# Side-chain replacements in a minibinder against a zinc-ribbon protein

Our target is the zinc-ribbon 15 domain-containing protein from Aurantiacibacter gangjinensis.

Target sequence: MFNTIRMGHKRLDTISAYMSYGSKLTIKCLSCGHRIELDPAKTYWFFIKRRWSTKILDAKRRFRCSECDQKRIDIYPGGLV

Starting minibinder: GVKLSDKELKEFNDFDELLDYLRRKGVRSPETILRYLMRMAEAKGFSKQAAFIVFVFHYSLEALKKAAKALKSEEDRKLFLELVKEYRGDLQ

The two are predicted to dock like this:
């Protein structure tokens, strides 16, 4: 079986890594399944201006689902920019 | 002073890691920092545009003007200034 495109050597543990590798951020609510894709450069700027941590684990805490109001959020790669 | 080889630049995961390293080592020159970001981009196969975006977000308009003048390639300077305009507004 031939391999498909691989991205497993890249660490996407910061918003800056998403921007560096050209990946959008998928923000998914784990409670209701609602999700959006955010532009990595705009998201990075938003966090930097507020002096918020850009680590993905910390960044999850800044989101709340607009559909169900829960704060069970996952962040993972979306489409390429 | 700080001296980083291309092999050492490849060890950074993203541009923020390099910026943090340079700050810890006391590197303050915007021109020098931008040059390192560009070298890291080339060494890792990142886009030069991404390196410029990171720089544009971290530095004052005065530093952006200095960095723009220090860019030797006309193509690079044009791209850099377009990104400054897009995210920060025109340099004066």
């Amino acid at each position: 079986m031939f391999n498909t495109i691989r991205m497993g050597h890249k660490r996407l543990d910061t918003i800056s890594a998403y921007m560096s590798y050209g990946s959008k951020l998928t923000i998914k609510c784990l409670s209701c399944g609602h999700r959006i894709e955010l532009d990595p450069a705009k998201t990075y700027w938003f966090f930097i201006k507020r002096r918020w941590s850009t680590k993905i684990l910390d960044a999850k805490r800044r989101f709340r689902c607009s559909e169900c109001d829960q704060k069970r959020i996952d962040i993972y790669p979306g489409g390429l920019v | 002073g700080v001296k980083l080889s291309d092999k050492e630049l490849k060890e950074f995961n993203d541009f923020d890691e390099l910026l943090d390293y340079l700050r810890r080592k006391g590197v303050r020159s915007p021109e020098t920092i931008l040059r390192y970001l560009m070298r890291m981009a080339e060494a890792k196969g990142f886009s030069k545009q991404a390196a410029f975006i990171v720089f544009v977000f971290h530095y004052s308009l005065e530093a952006l003007k200095k960095a723009a003048k220090a860019l030797k390639s006309e193509e690079d300077r044009k791209l850099f200034l377009e990104l400054v305009k897009e995210y920060r507004g025109d340099l004066q």

The structures and binding effects that follow are computed rather than measured, and only experiments could confirm them.

## Phe46→Asn and Arg88→Phe

Our first mutant combines Phe46→Asn and Arg88→Phe, and predicted binding is essentially unchanged. In a binder loop, Phe46 rests against the target's Ser20 and Tyr21, whereas asparagine hydrogen-bonds to the Ser20 backbone. In helix 6, position 88 lets go of the target's Trp45, but the binder's Tyr87 picks it up. Gains and losses may simply cancel, and we keep the starting design.

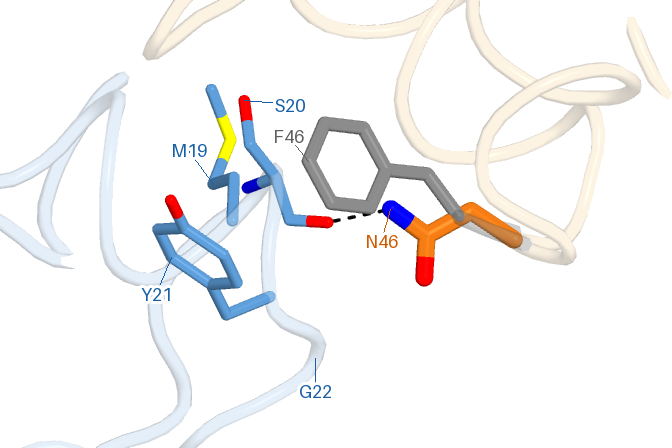
Phe46→Asn near target Ser20 and Tyr21, with the old binder laid onto the new pose, the old side chain gray, the new one orange and target residues blue. These views use one predicted model apiece and draw its polar contacts as dashes; the text counts only contacts that most of the models share.

## Phe57→Ala

With Phe57→Ala, in binder helix 4, predicted binding is greatly improved. The phenylalanine touches the target's Ala41, Tyr44 and Trp45, and alanine keeps only Trp45. But look at the neighbors: the binder's Val56 and Tyr87 now reach that tryptophan too. Removing the bulky ring probably lets them settle around it. This becomes the best design so far.

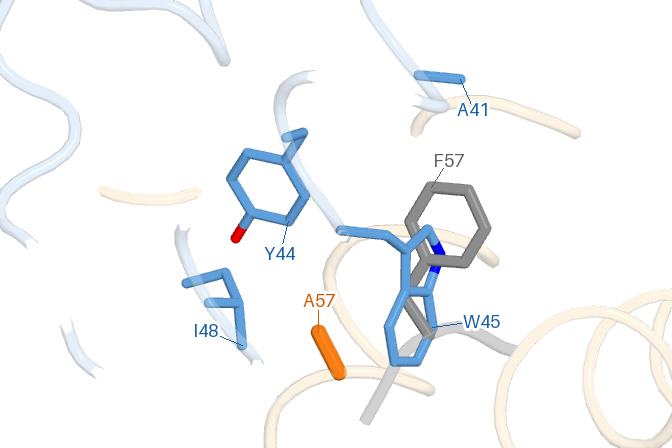
Phe57→Ala beside target Ala41, Tyr44, Trp45 and Ile48.

## Arg88→Val

Next comes Arg88→Val, which leaves predicted binding about the same. Valine lies against the target's Trp45 just as arginine does, suggesting that this contact needs some hydrocarbon surface more than a positive charge. A few contacts appear elsewhere without evident benefit, and Arg88 stays.

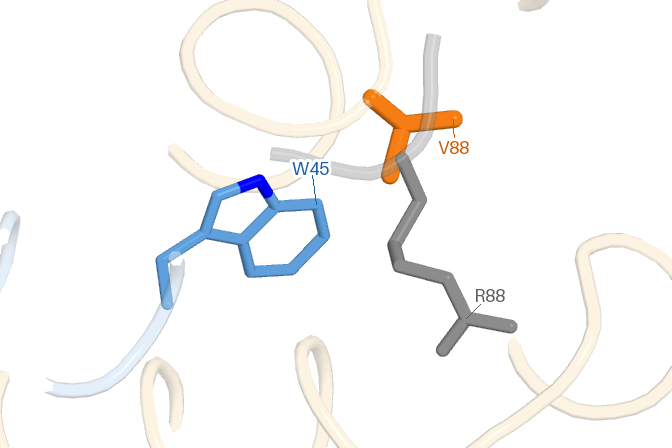
Arg88→Val next to target Trp45.

## Tyr87→Phe

Tyr87→Phe removes a hydroxyl from binder helix 6, and predicted binding is improved. The ring stays on the target's Trp45 and adds packing and a backbone hydrogen bond with its Lys49. The binder's Ile53 and Glu86 also engage Trp45, while Ala57 and Arg88 slip off it. A wholly nonpolar ring may suit this greasy patch better. We carry Phe87 forward.

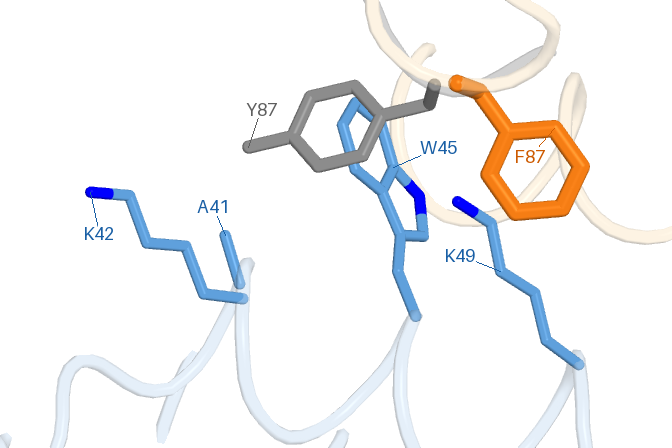
Tyr87→Phe among target Ala41, Lys42, Trp45 and Lys49.

## Phe46→Met

When we make Phe46→Met, predicted binding is reduced. Methionine covers the same target residues as the ring, Ser20 and Tyr21, so the local contacts don't explain the drop. Elsewhere the binder gains contacts with the target's Met19 and Ser20, while its Ile53 and Ala57 lose some along the helix carrying Trp45. That exchange may be unfavorable in this design, and the replacement is dropped.

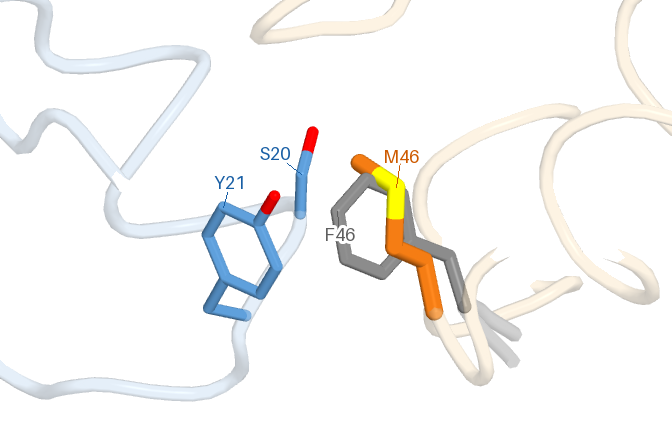
Phe46→Met against target Ser20 and Tyr21.

## Asp14→Gly and Lys44→Arg

Taken together, Asp14→Gly and Lys44→Arg leave predicted binding effectively unchanged. Glycine removes a like-charge encounter with the target's Asp13, but sacrifices a hydrogen bond to its Thr14 and packing on its Ser16 and Ala17. In helix 3, arginine hydrogen-bonds to the target's Tyr21, which lysine only grazes. The binder's Asp16 also loses its bond to target Tyr44. It looks like an even trade, and we keep neither replacement.

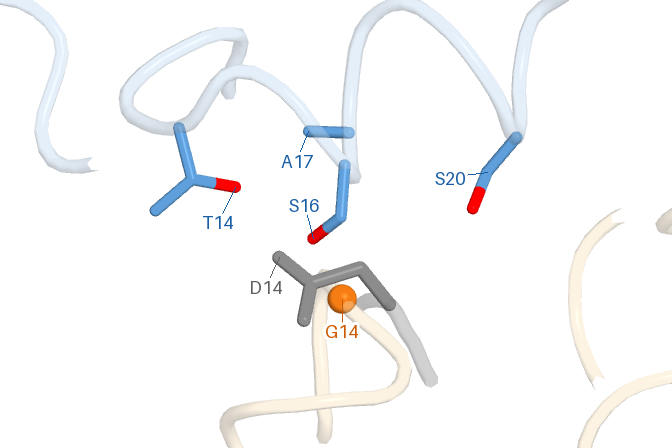
Asp14→Gly near target Thr14, Ser16, Ala17 and Ser20.

## Asn13→Tyr and Phe15→Asn

Now we pair Asn13→Tyr with Phe15→Asn. Predicted binding is improved, and the binder shifts on the target. Its loop residue Asn13 contacts only the target's Arg11, whereas tyrosine spreads over target Asp13, Thr14 and Ala17 and hydrogen-bonds to the Asp13 backbone. In helix 2, Asn15 bonds to the target's Ser20, which phenylalanine merely brushes.

The binder's Ser47 and Ala50 also engage Ser20, and its Asp14 escapes the like charge, although Glu17 loses a salt bridge to target Arg11. We cannot divide the credit here, and both replacements go forward.

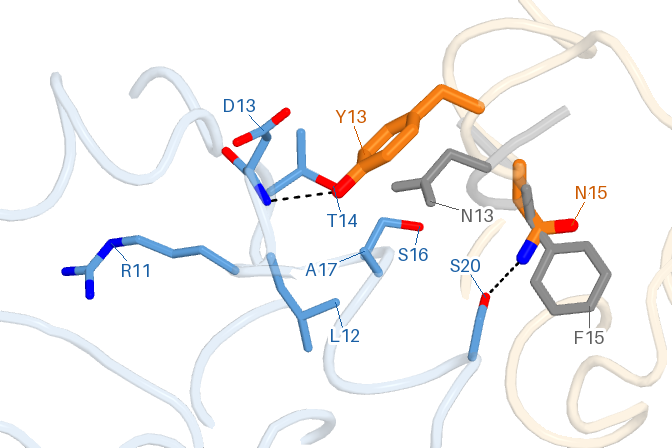
Asn13→Tyr and Phe15→Asn with target Arg11, Asp13, Thr14, Ala17 and Ser20.

## Ala57→Ser and Phe87→Tyr

Ala57→Ser and Phe87→Tyr each add a hydroxyl, and predicted binding is sharply reduced. Both positions still touch the target's Trp45, with serine also reaching its Ile48 and tyrosine losing its Ala41. Farther away, the binder's Tyr13 and Ser47 lose their hydrogen bonds to the target backbone. Polar groups may be costly beside these nonpolar side chains, though either replacement could be responsible. We discard both.

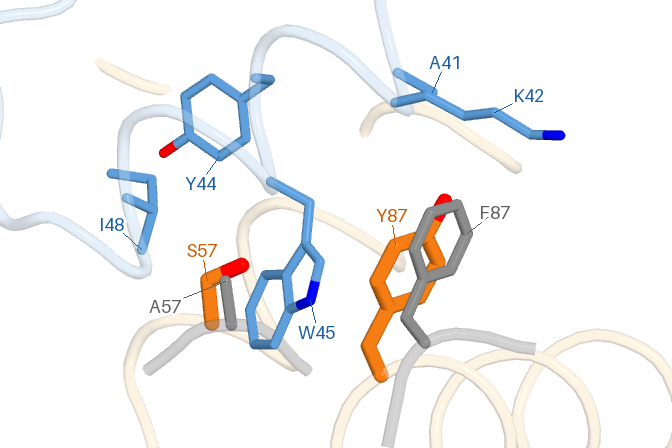
Ala57→Ser and Phe87→Tyr around target Ala41, Trp45 and Ile48.

## Tyr13→Phe

For Tyr13→Phe, predicted binding is greatly reduced, and the binder can no longer be placed reliably. Tyrosine lies across the target's Asp13, Thr14 and Ala17 while bonding to the Asp13 backbone. Phenylalanine offers the same ring without the hydroxyl, so we can infer that the hydroxyl helps anchor this loop. Tyr13 stays.

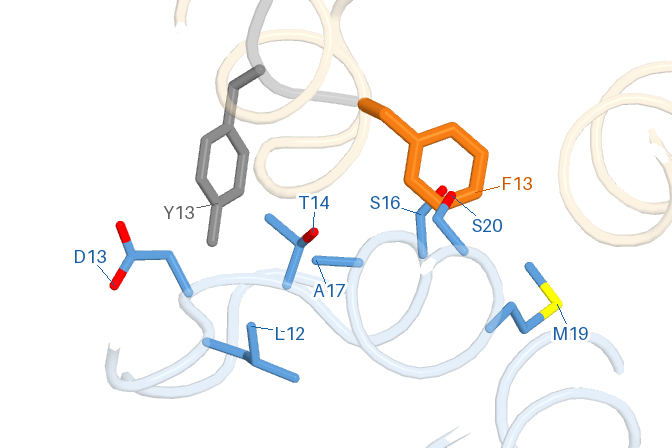
Tyr13→Phe laid onto the earlier design's pose, near target Asp13, Thr14 and Ala17.

## Phe46→Met with Tyr13 and Asn15 in place

We meet Phe46→Met again, now in the design carrying Tyr13 and Asn15, and predicted binding is much reduced. Phenylalanine sits on the target's Ser20 and Tyr21, but the mutant has no dependable pose to compare with it. Perhaps a flexible chain supports this particular arrangement less well than a rigid ring. The best design so far stands.

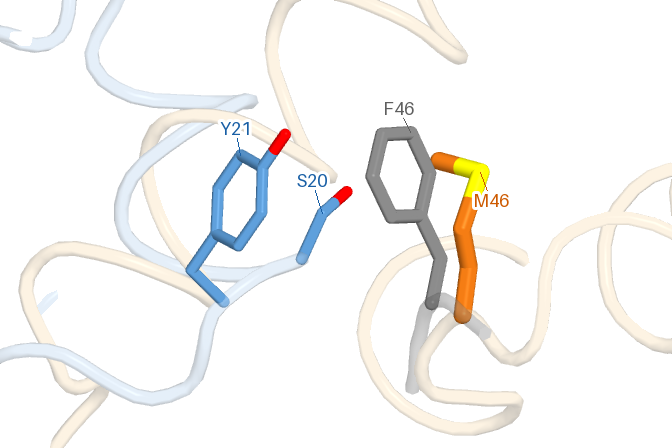
Phe46→Met laid onto the earlier design's pose, beside target Ser20 and Tyr21.

## Val54→Phe and His58→Tyr

Two larger side chains enter helix 4 with Val54→Phe and His58→Tyr, and predicted binding is strongly reduced. Beforehand, Val54 nestles against the target's Tyr44, and His58 skims its Tyr44 and Ile48. Afterward, no convincing complex emerges. Crowding is plausible, but we can't pin it on either ring, and neither is kept.

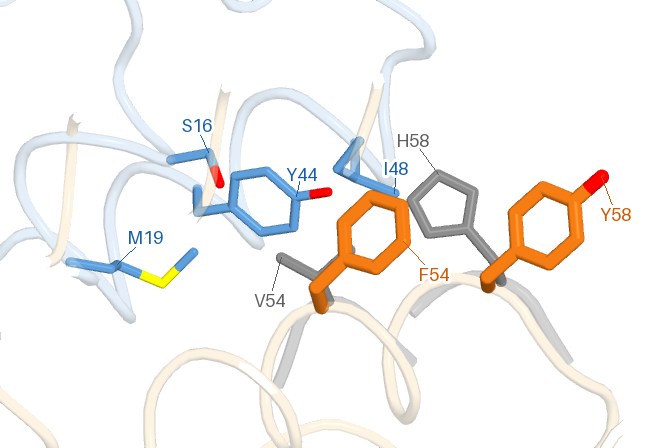
Val54→Phe and His58→Tyr laid onto the earlier design's pose, near target Met19, Tyr44 and Ile48.

## Ala50→Ser

Predicted binding is reduced by Ala50→Ser, also in helix 4. Alanine fits against the target's Met19 and Ser20, while serine holds only Met19. The backbone hydrogen bond between binder Ser47 and target Ser20 disappears as well. A small nonpolar group probably allows the close approach that this bond needs, so we retain Ala50.

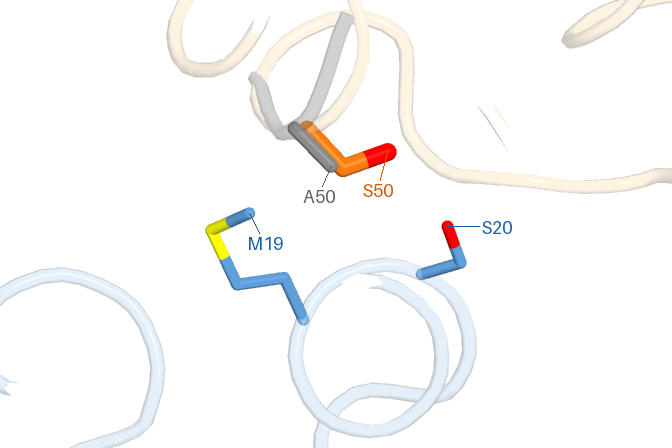
Ala50→Ser beside target Met19 and Ser20.

## Val56→Ala

Val56→Ala trims another helix 4 side chain, and predicted binding is reduced by a wide margin. Both residues make only glancing contact with the target's Trp45, so the contacts don't account for this. Valine might support the binder's own packing, but that is conjecture. Val56 remains.

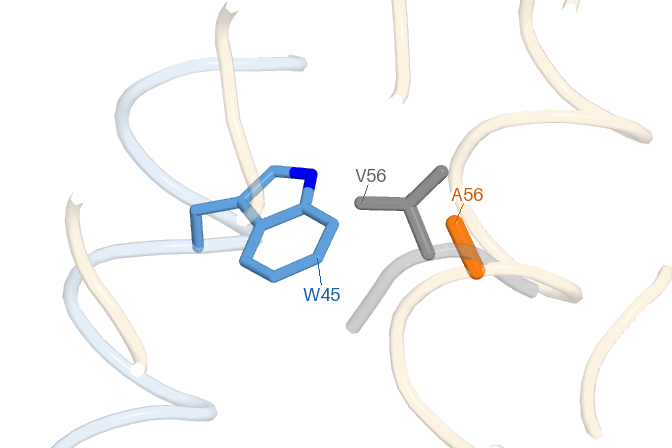
Val56→Ala near target Trp45.

## Tyr13→Ser

With Tyr13→Ser, predicted binding is reduced. Serine hydrogen-bonds to the target's Arg11, but gives up tyrosine's bond to the Asp13 backbone and its packing across Asp13, Thr14 and Ala17. The binder's Asp14 takes over some of that surface. Alongside the phenylalanine mutant, this suggests that the site wants ring and hydroxyl together. We stay with tyrosine.

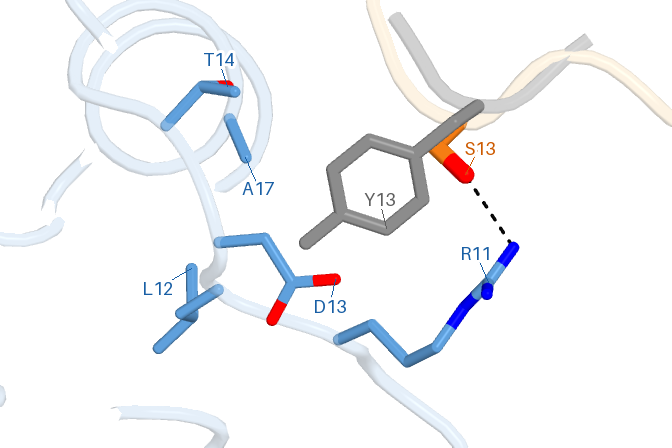
Tyr13→Ser with target Arg11, Asp13, Thr14 and Ala17.

## Asn15→Leu and Phe46→Met

Here Asn15→Leu accompanies Phe46→Met, and predicted binding is improved. Leucine gives up asparagine's hydrogen bond to the target's Ser20 and only lightly touches Ser16 and Ser20. Methionine takes over the ring's contacts with Ser20 and Tyr21, and the binder's Lys44 gains a backbone hydrogen bond with Tyr21.

Remember that Met46 alone does badly in this same design, so its effect depends on position 15. The two nonpolar side chains may fit well together, but without a mutant carrying Leu15 alone we can't say that methionine helps. The pair gives us a new best design so far.

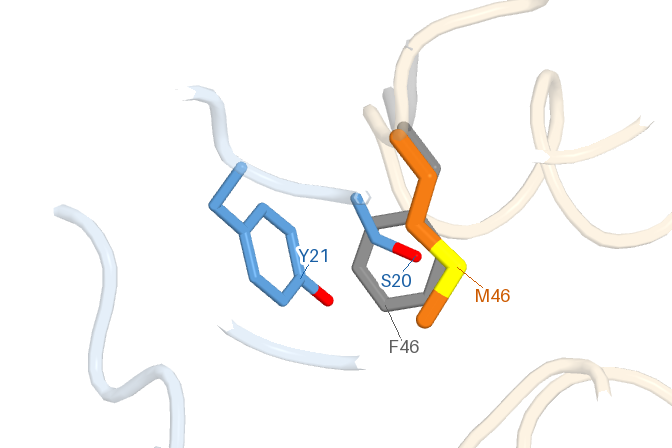
Phe46→Met alongside target Ser20 and Tyr21.

## Ala57→Gly and Asp90→Glu

In the mutant with Ala57→Gly and Asp90→Glu, predicted binding is reduced. Alanine's methyl rests on the target's Trp45, whereas glycine hardly reaches Trp45 or Ile48, and the binder's Lys44 loses its bond with target Tyr21. Neither acid at position 90 holds a lasting target contact. Glycine, which also tends to loosen helices, is the likelier cause, although it isn't isolated. We set both aside.

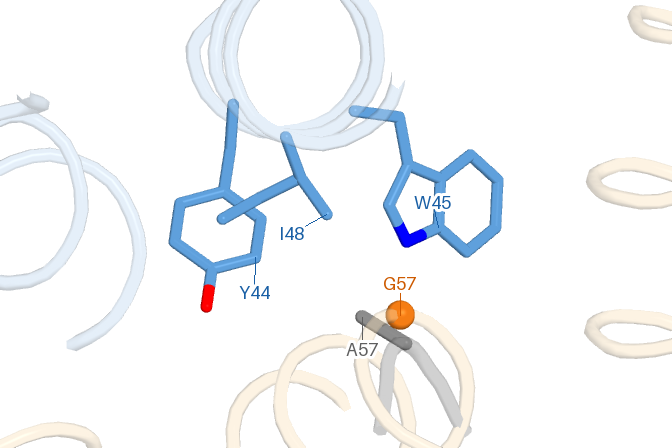
Ala57→Gly near target Tyr44, Trp45 and Ile48.

## Tyr13→Ile and Leu15→Ser

Combining Tyr13→Ile with Leu15→Ser leaves predicted binding severely reduced, with no trustworthy pose. By now, Tyr13 hydrogen-bonds to the target backbone at Arg11, Leu12 and Asp13, and isoleucine has no polar group to offer there. Leu15 has little target contact to lose, but serine could undo its apparent partnership with Met46. Either may contribute, and neither goes forward.

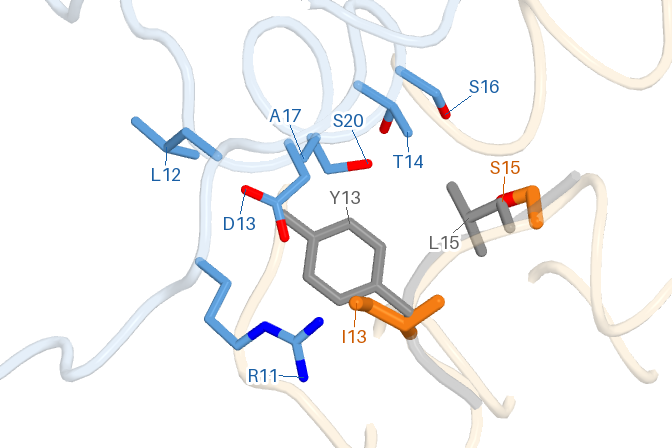
Tyr13→Ile and Leu15→Ser laid onto the earlier design's pose, near target Arg11, Leu12, Asp13, Ser16 and Ser20.

## Asp16→Trp

With Asp16→Trp, in binder helix 2, predicted binding is greatly reduced. The aspartate hydrogen-bonds to the target's Ser16 and Tyr44, linking two target helices, and the mutant's placement is too uncertain to read. Tryptophan cannot accept hydrogen bonds as a carboxylate does, and it is probably too large for the gap. Asp16 stays.

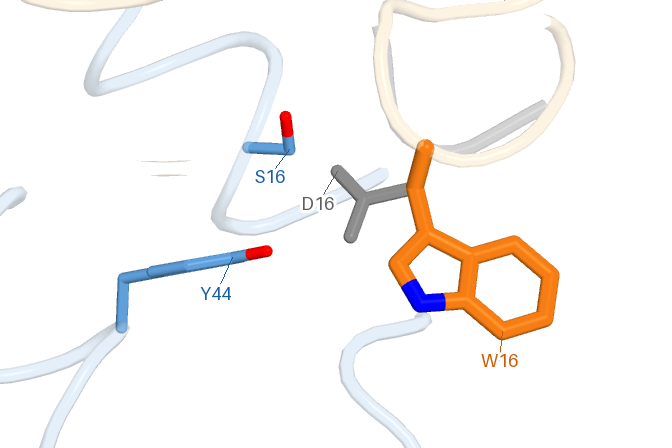
Asp16→Trp laid onto the earlier design's pose, by target Ser16 and Tyr44.

## The final design

The overall best carries Asn13→Tyr, Phe15→Leu, Phe46→Met, Phe57→Ala and Tyr87→Phe. Its predicted binding is greatly improved over the start, and its interface is modelled with confidence.

Final minibinder: GVKLSDKELKEFYDLDELLDYLRRKGVRSPETILRYLMRMAEAKGMSKQAAFIVFVAHYSLEALKKAAKALKSEEDRKLFLELVKEFRGDLQ

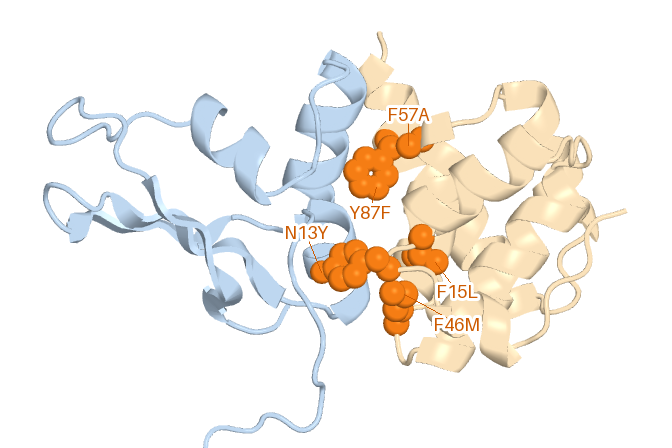
The whole final complex, with the target pale blue, the binder pale orange and side chains that differ from the start as orange spheres.

## What this target wants

So what do the predictions favor? At the target's loop from Arg11 to Thr14, they favor tyrosine at binder position 13, with a ring to pack and a hydroxyl to bond. Beside it, binder Asp14 bonds to Thr14, and Asp16 supplies a compact acceptor for the target's Ser16 and Tyr44.

Along the target's Met19, Ser20 and Tyr21, they favor a close fit, with alanine at binder position 50, a backbone bond from Ser47 and a nonpolar side chain at 46. Methionine does well there only in the company of Leu15.

Around the target's Tyr44 and Trp45, they favor nonpolar packing from the binder's Ile53, Val54, Val56, Ala57 and Phe87, while position 88 is more forgiving. Avoid shrinking Val56, putting a large ring at 16 or 57, or adding a hydroxyl at 50 or 87. Be wary, too, of serine or glycine at 57 and of more bulk at 54 and 58, although that evidence comes only from paired replacements.